Sequence changes in a nanobody designed against an HPt domain-containing protein

The target is an HPt domain-containing protein from Pseudoalteromonas ulvae.

Target sequence: MFEQTIVQQLKVDVGDELSKSLMNVFINESTKIVEQLLSLPIDDQQVILLSHSLKSSAKTYGALILGNLCEQIEMSAKAGDCDALSQAMADLPDIANKTFSQAIQFT

Starting nanobody, numbered sequentially along the chain: QVQLVESGGGSVQAGGSLRLSCAASGVTSSLAAMGWFRQAPGKQREFVAAIIVGTAATYYADSVKGRFTITRDNAKNTMYLQMDSLKPEDTAVYYCNANVRIDGDTGEEYWGQGTQVTVSS

Co-folded model of the target and the binder:
Amino acid sequence: MFEQTIVQQLKVDVGDELSKSLMNVFINESTKIVEQLLSLPIDDQQVILLSHSLKSSAKTYGALILGNLCEQIEMSAKAGDCDALSQAMADLPDIANKTFSQAIQFT
Amino acid sequence: QVQLVESGGGSVQAGGSLRLSCAASGVTSSLAAMGWFRQAPGKQREFVAAIIVGTAATYYADSVKGRFTITRDNAKNTMYLQMDSLKPEDTAVYYCNANVRIDGDTGEEYWGQGTQVTVSS
Repeated sequence: MFEQTIVQQLKVDVGDELSKSLMNVFINESTKIVEQLLSLPIDDQQVILLSHSLKSSAKTYGALILGNLCEQIEMSAKAGDCDALSQAMADLPDIANKTFSQAIQFT
Repeated sequence: QVQLVESGGGSVQAGGSLRLSCAASGVTSSLAAMGWFRQAPGKQREFVAAIIVGTAATYYADSVKGRFTITRDNAKNTMYLQMDSLKPEDTAVYYCNANVRIDGDTGEEYWGQGTQVTVSS
């Protein structure tokens, strides 16, 4: 779920203690965003904003599978492609759970 | 030799404000990140806030979000923590932490001595 070179560069850039702390912030904030994305009702504008935010943070911490899925969600919502959006959203719970379970190892 | 010196701690009543400073001296390489941690009696040290020097991105623990603000003066290598709406639960020793970039693959982590913050009911 994570690109190890990105995780290692975070440790070099901010130090061991801050890298653990920032990974915890990522887990906590990203869990909230996923819960909002899965909540009903949610409109396309909220989907676009939330998926964009989660894409950016996921890529920053090296969670590239989650980041790429969020990009698909964002693009599908912007295009009004209901079928693509539904398919990407169906993948979100499993990918997010695997991502956050692995992220705990970096805390 | 890098040194981090905290100041601005003290005693205030609940609802009050304090401003902590952390001055970094002896930095000959790139200062890459700075942050605040705190430790209350009988508890583990916990993250409070961080700032990334290059991007100016800021991060906060949930327990302080909306009440604390981290800022940095680039010219002085000094970080500040503005603490508003203080609660008794914020009582702790506050430590400054910094990461100095030695080269592209190596950093060194430094800690301050700590400054006491006491918030009374």

All structures and binding outcomes described here are computed predictions, not laboratory measurements.

The first design makes two changes in CDR2, A50G and Y59L, which seem to hurt predicted binding severely. In the starting sequence, the binder's Tyr59 rests against the target's Leu22, while Ala50 grazes Leu18 and Leu22. The variant cannot be placed reliably on the target. Both changes shrink side chains facing a hydrophobic patch and may leave it poorly covered, though their effects cannot be separated. The starting sequence remains the parent sequence, the best so far and the basis for further changes.

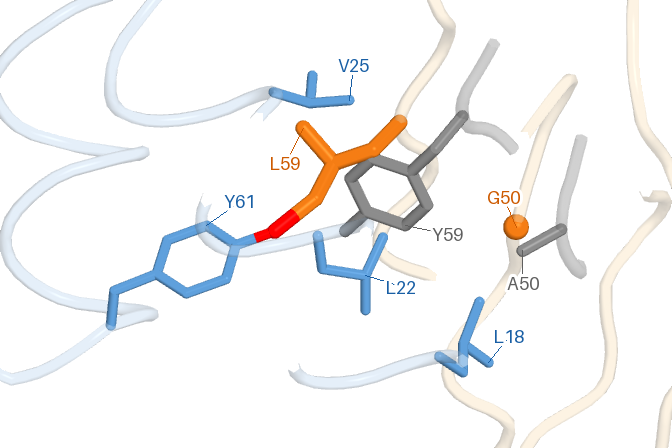
A50G and Y59L near the target's Leu18, Leu22, Val25 and Tyr61, with old side chains gray, new ones orange and target residues blue. Only one of the repeated predictions is pictured each time, with dashes for its possible hydrogen bonds; the discussion ignores those that don't recur across predictions.

The binder is next altered by G104L and T106S in CDR3, and its predicted grip on the target stays about as it was. Leu104 only brushes the target's Gln9 and Val12, as the glycine does, and Ser106 is as marginal to Val12 as the threonine. The added hydrophobic bulk apparently finds nothing to fill, and neither change is kept.

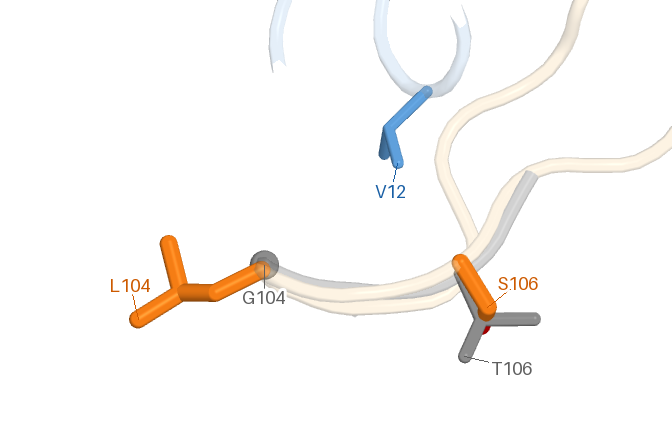
G104L and T106S beside the target's Val12.

Of the parent sequence and a variant carrying A33Y, R101N and G104I, the better predicted binder is the parent, by a wide margin. Its Ala33 in CDR1 sits against the target's Val14, Arg101 in CDR3 forms a salt bridge with Asp13, and Gly104 is peripheral. No dependable complex emerges for the variant. A tyrosine ring may not fit where a methyl group does, and asparagine lacks the charge to pair with Asp13.

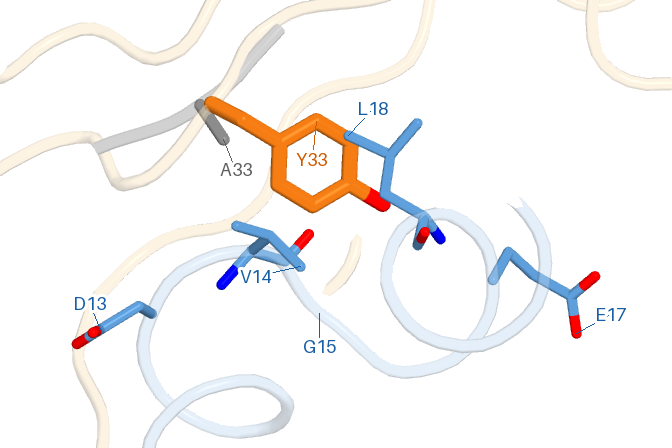
A33Y laid onto the parent's pose, near the target's Asp13, Val14 and Leu18.

Modeling suggests that, upon N99K, R101H and D105W in CDR3, the binder loses much of its affinity. In the parent sequence, Asn99 hydrogen-bonds to the backbone of the target's Val12 and Asp13 and lies against Val14 and Gly15, at a helix end and the adjoining loop. The variant's position is uncertain. Lysine is probably too long to reproduce these bonds, and the mostly neutral histidine is a poor partner for Asp13. The binder's Asp105 has only a glancing contact with Val12 to lose.

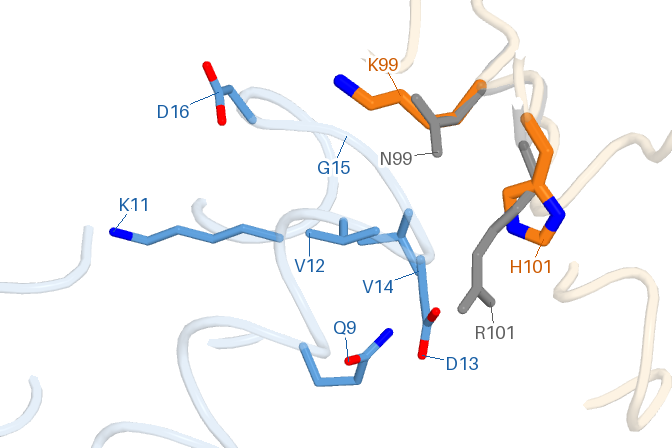
N99K and R101H laid onto the parent's pose, near the target's Val12, Asp13, Val14 and Gly15.

For A50P in CDR2 with N97G in CDR3, the prediction is much worse binding. Both original residues lightly touch the target's Leu18, with Ala50 also near Leu22, and the variant has no well-defined binding position. Such faint contacts do not explain the loss. Proline removes a backbone hydrogen-bond donor and glycine adds flexibility, so the binder's own structure may be disturbed.

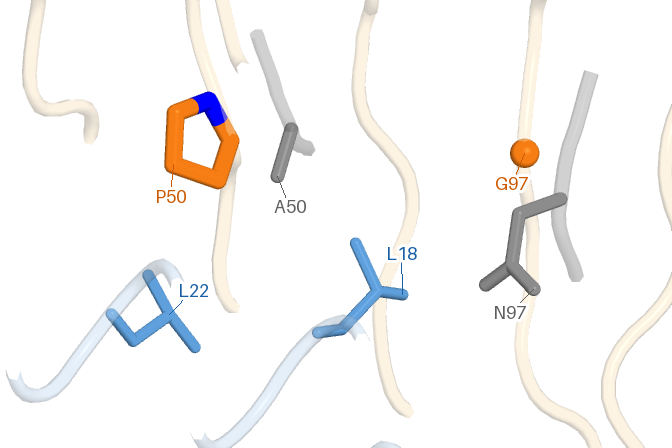
A50P and N97G near the target's Leu18 and Leu22.

R101K with G104E, both in CDR3, is likely to be beneficial for predicted binding relative to the parent sequence. Lys101 preserves the arginine's salt bridge with the target's Asp13. Where Gly104 only skims Gln9 and Val12, Glu104 hydrogen-bonds to Gln9 through its own backbone. The gain may therefore reflect a better-seated loop more than the new negative charge, although neither change is tested alone. Both are carried forward in the new parent sequence.

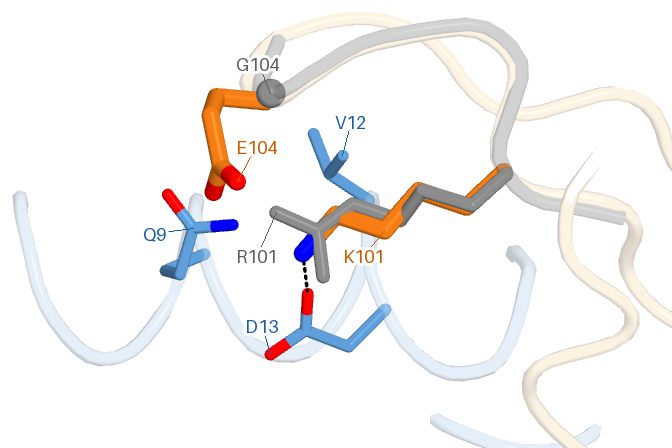
R101K and G104E with the target's Gln9, Val12 and Asp13.

The changes I52T in CDR2 and N97D and N99V in CDR3 seem to hurt predicted binding greatly. The binder's Ile52 is loosely in touch with the target's Val14 and Leu22, and Asn97 with Leu18. The model cannot settle on a complex for the variant. Valine cannot supply the side-chain hydrogen bonds of Asn99, and the other two changes bring polarity or charge toward hydrophobic residues, so any of them could contribute.

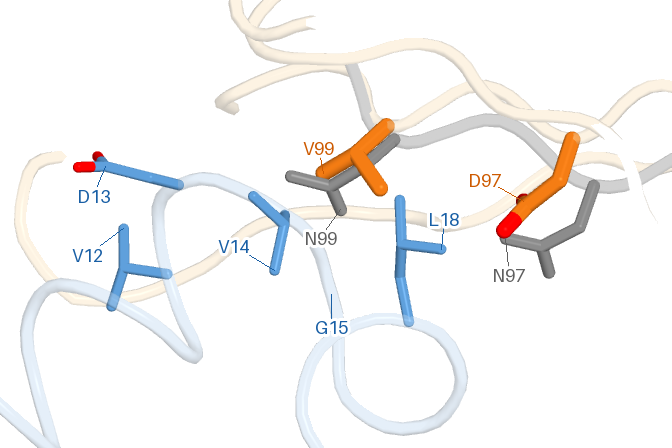
N99V and N97D near the target's Val12, Asp13, Val14 and Leu18.

When the binder is altered by A33L, A50F and Y59I, its predicted grip loosens sharply. In the parent sequence these CDR1 and CDR2 residues lie against the target's Val14, Leu18 and Leu22, respectively, whereas the variant finds no reliable placement. All three replacements are hydrophobic, which suggests a problem of shape: the two alanine sites may lack room, and isoleucine lacks the broad face of tyrosine.

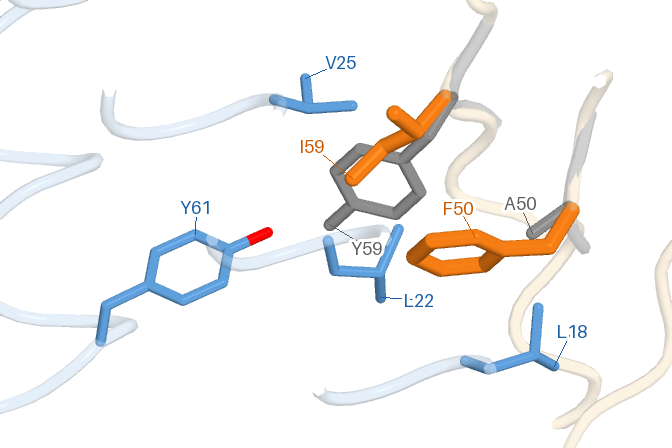
Y59I and A50F laid onto the parent's pose, near the target's Leu18, Leu22, Val25 and Tyr61.

Between the parent sequence and the CDR3 variant with N97W and E109S, the parent is predicted to bind far better. Its Glu109 lies along the target's Glu17 and hydrogen-bonds to that residue's backbone, which helps explain how two acidic residues can be neighbors. The variant's arrangement is unresolved. Serine may be too short to make this bond, while tryptophan could crowd the target's Leu18, which Asn97 just reaches.

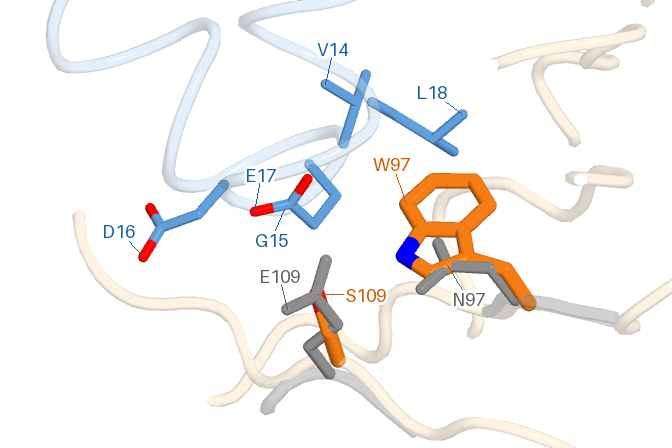
E109S and N97W laid onto the parent's pose, near the target's Asp16, Glu17 and Leu18.

Modeling suggests that N97S with E109P also costs the binder much of its affinity, leaving no trustworthy complex. Proline has no polar side chain to take over the bond from Glu109 to the target's Glu17 backbone, and it constrains the end of CDR3. Serine is a mild replacement beside the target's Leu18, but its share of the loss is unknown.

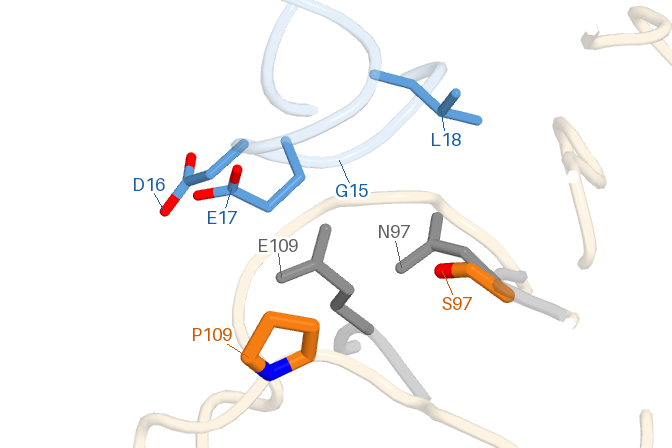
E109P and N97S laid onto the parent's pose, near the target's Asp16, Glu17 and Leu18.

For M34W and G35W in CDR1 with N99R in CDR3, the predicted verdict is far worse. The binder's Met34 and Gly35 lie just within reach of the target's Leu18, and the variant cannot be positioned with confidence. Two tryptophans may overfill this region, while arginine is probably too long for the backbone site at the target's Val12 and Asp13 that Asn99 occupies.

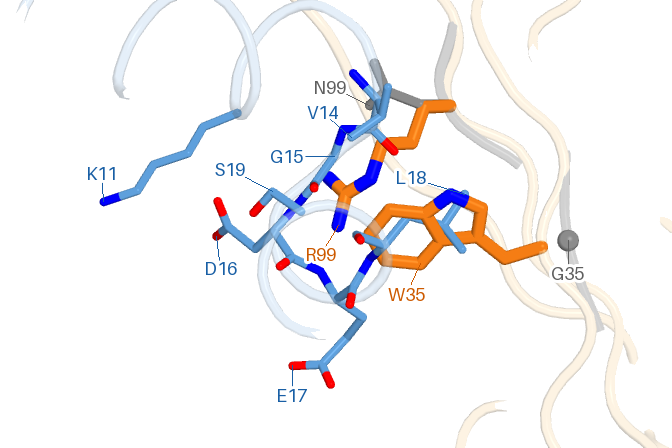
N99R and G35W laid onto the parent's pose, near the target's Val14, Gly15 and Leu18.

A50L in CDR2 with D103E in CDR3 is likely, by prediction, to be strongly detrimental to binding. Here the complex is still defined. Leu50 presses on the target's Leu18 and Leu22, where the alanine rests on Leu18 alone, and Glu103 loses the aspartate's faint contact with Val12. The contacts do not account for the decline, and added hydrophobic contact is evidently no guarantee of improvement. Since designs with glycine, proline or phenylalanine at position 50 also fare badly, alanine may be a close fit.

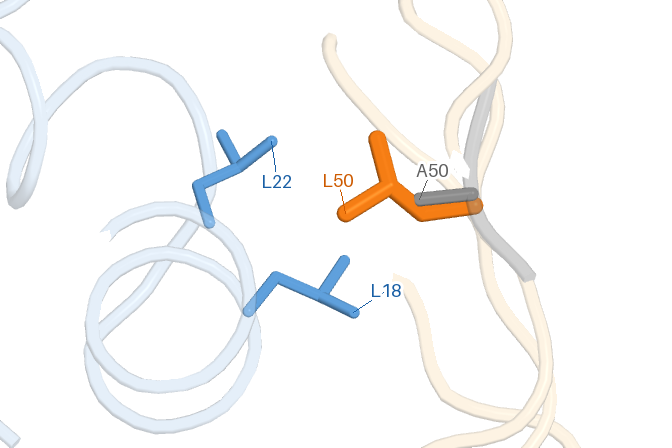
A50L beside the target's Leu18 and Leu22.

The combination of A33L, E104D and T106I seems to hurt considerably, and the prediction yields no dependable complex. In the parent sequence, Ala33 meets the target's Val14, the Glu104 backbone bonds to Gln9, and Thr106 skims Val12. Aspartate could in principle keep a backbone bond. Crowding at position 33 is a plausible cause, as every design enlarging it does poorly, though always alongside other changes.

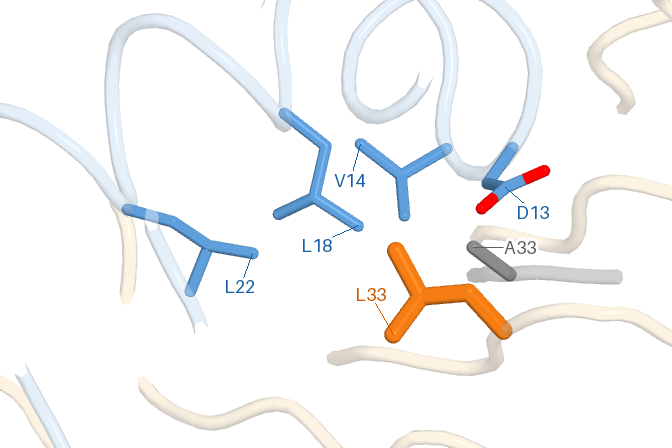
A33L near the target's Asp13, Val14, Leu18 and Leu22.

The binder is then altered by G35S, N99I and K101S, and its predicted grip is greatly weakened, with no clear placement on the target. Isoleucine cannot reproduce the bonds from Asn99 to the backbone of the target's Val12 and Asp13, and serine cannot replace the salt bridge from Lys101 to Asp13. Two neighboring polar anchors are thus removed together, obscuring any effect of Ser35 near the target's Leu18.

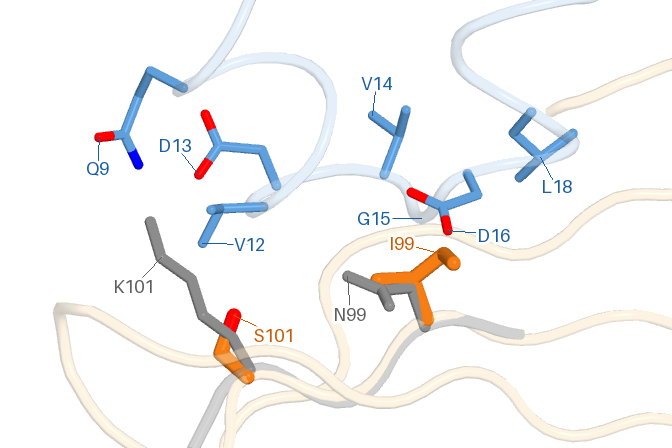
N99I and K101S laid onto the parent's pose, near the target's Val12, Asp13, Val14 and Gly15.

Of the parent sequence and the variant with G35Y and N97Q, the parent is by far the better predicted binder. Gly35 and Asn97 make only slight contact with the target's Leu18, yet the variant's binding position is undetermined. Both replacements are larger, so the loss may come from filling space that Leu18 needs.

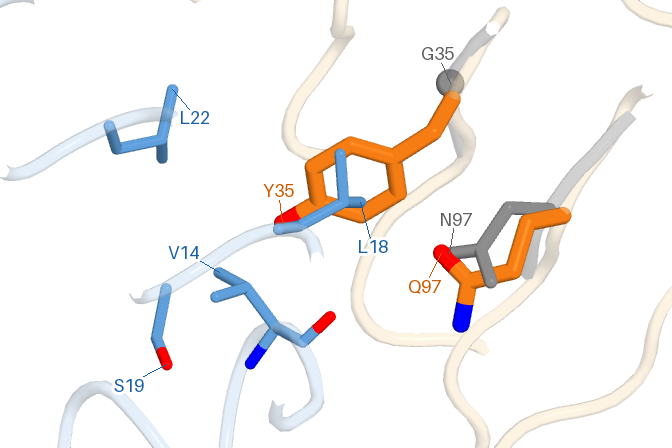
G35Y and N97Q laid onto the parent's pose, near the target's Val14, Leu18 and Leu22.

Modeling suggests a large loss of affinity upon G35N and N99T, again without a reliable complex. Asparagine introduces a polar side chain where Gly35 borders the target's Leu18. Threonine can hydrogen-bond, but it is shorter than Asn99 and may not span the backbone of the target's Val12 and Asp13. Together with the other replacements at position 99, this suggests that the amide's geometry matters as well as its polarity.

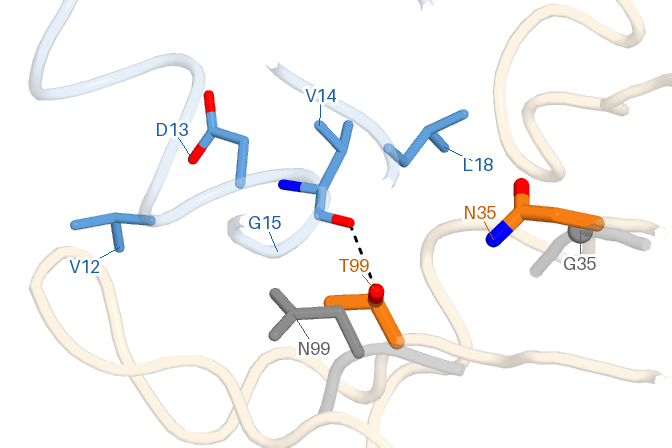
N99T and G35N near the target's Val12, Asp13, Val14 and Leu18.

For L31I, A32S and M34Q in CDR1, the prediction is better binding. Ala32 only grazes the target's Asp13, whereas Ser32 hydrogen-bonds to its backbone. Position 31 makes no consistent target contact before or after, and Gln34 stays as marginal to Leu18 as the methionine. The small added hydroxyl is the most visible explanation, though it is not isolated. All three changes enter the parent sequence.

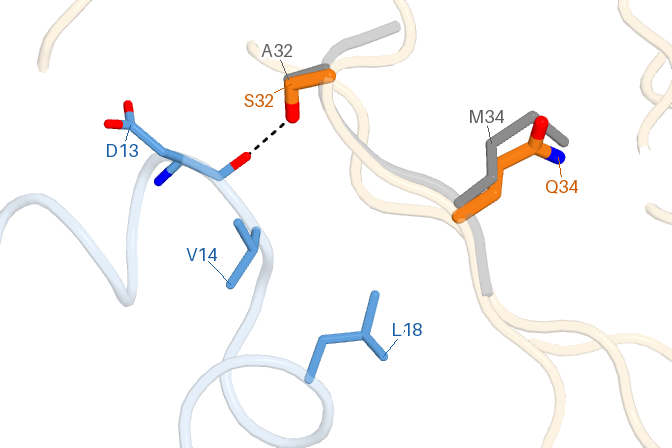
A32S and M34Q with the target's Asp13, Val14 and Leu18.

G35P in CDR1 with T106N in CDR3 is likely to be detrimental to predicted binding relative to this parent. Pro35 leans on the target's Leu18 more fully than glycine does, and the binder's Ala50 gains contact with Leu18, but the framework's Phe37 loses it. The binder's Glu109 gains a hydrogen bond to the backbone of the target's Asp16 while approaching its negative charge. Asn106, like the threonine, only brushes Val12. The lost aromatic contact and the repulsion may outweigh the gains, and the changes are not kept.

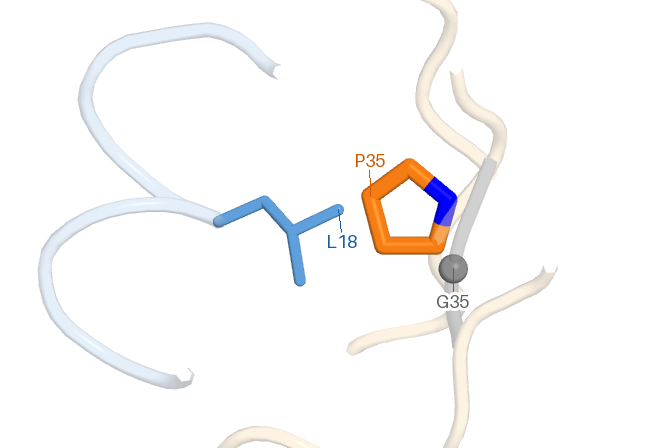
G35P beside the target's Leu18.

The best design overall carries L31I, A32S, M34Q, R101K and G104E. It is predicted to bind far better than the starting sequence, with a confidently modeled interface.

Final sequence: QVQLVESGGGSVQAGGSLRLSCAASGVTSSISAQGWFRQAPGKQREFVAAIIVGTAATYYADSVKGRFTITRDNAKNTMYLQMDSLKPEDTAVYYCNANVKIDEDTGEEYWGQGTQVTVSS

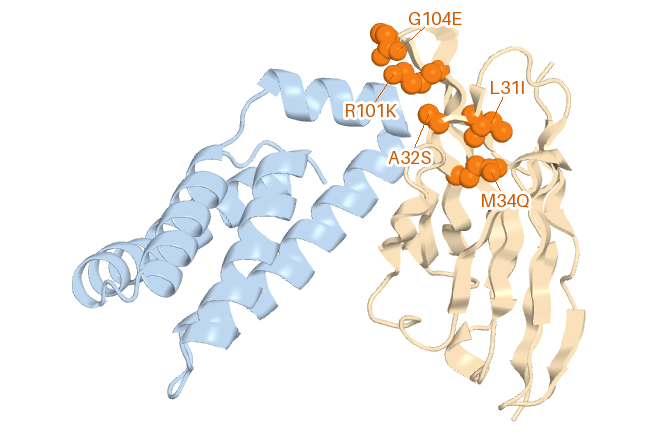
The final complex, with the target pale blue, the binder pale orange and side chains that differ from the start shown as orange spheres.

The predictions favor a binder that meets the target's Val12 to Glu17 stretch with well-placed polar groups. These are an amide at position 99 and a small hydroxyl at 32 for the backbone around Asp13, a positive residue at 101 for the Asp13 side chain, and glutamate at 109 for the Glu17 backbone. Glu104 adds a bond to the target's Gln9 through its own backbone.

The neighboring helix is covered by aromatic residues of the binder: Phe37 on Glu17 and Leu18, Phe47 on Leu18, Ser21 and Val25, Tyr59 on Leu22, and Trp111 on Glu17. The framework's Asp62 and Lys65 form salt bridges with the target's Lys32 and Glu29, respectively, although Asp62 also lies near the like-charged Glu29. Of these residues only Tyr59 is varied, so the roles of the others rest on the modeled structure.

Near the target's Val14 and Leu18, the predictions favor keeping the binder's Ala33, Gly35, Ala50 and Asn97. They argue against adding bulk there, removing the charge at 101, or replacing Asn99, Glu109 or Tyr59. Because every design combines several changes, these preferences remain inferences about individual positions.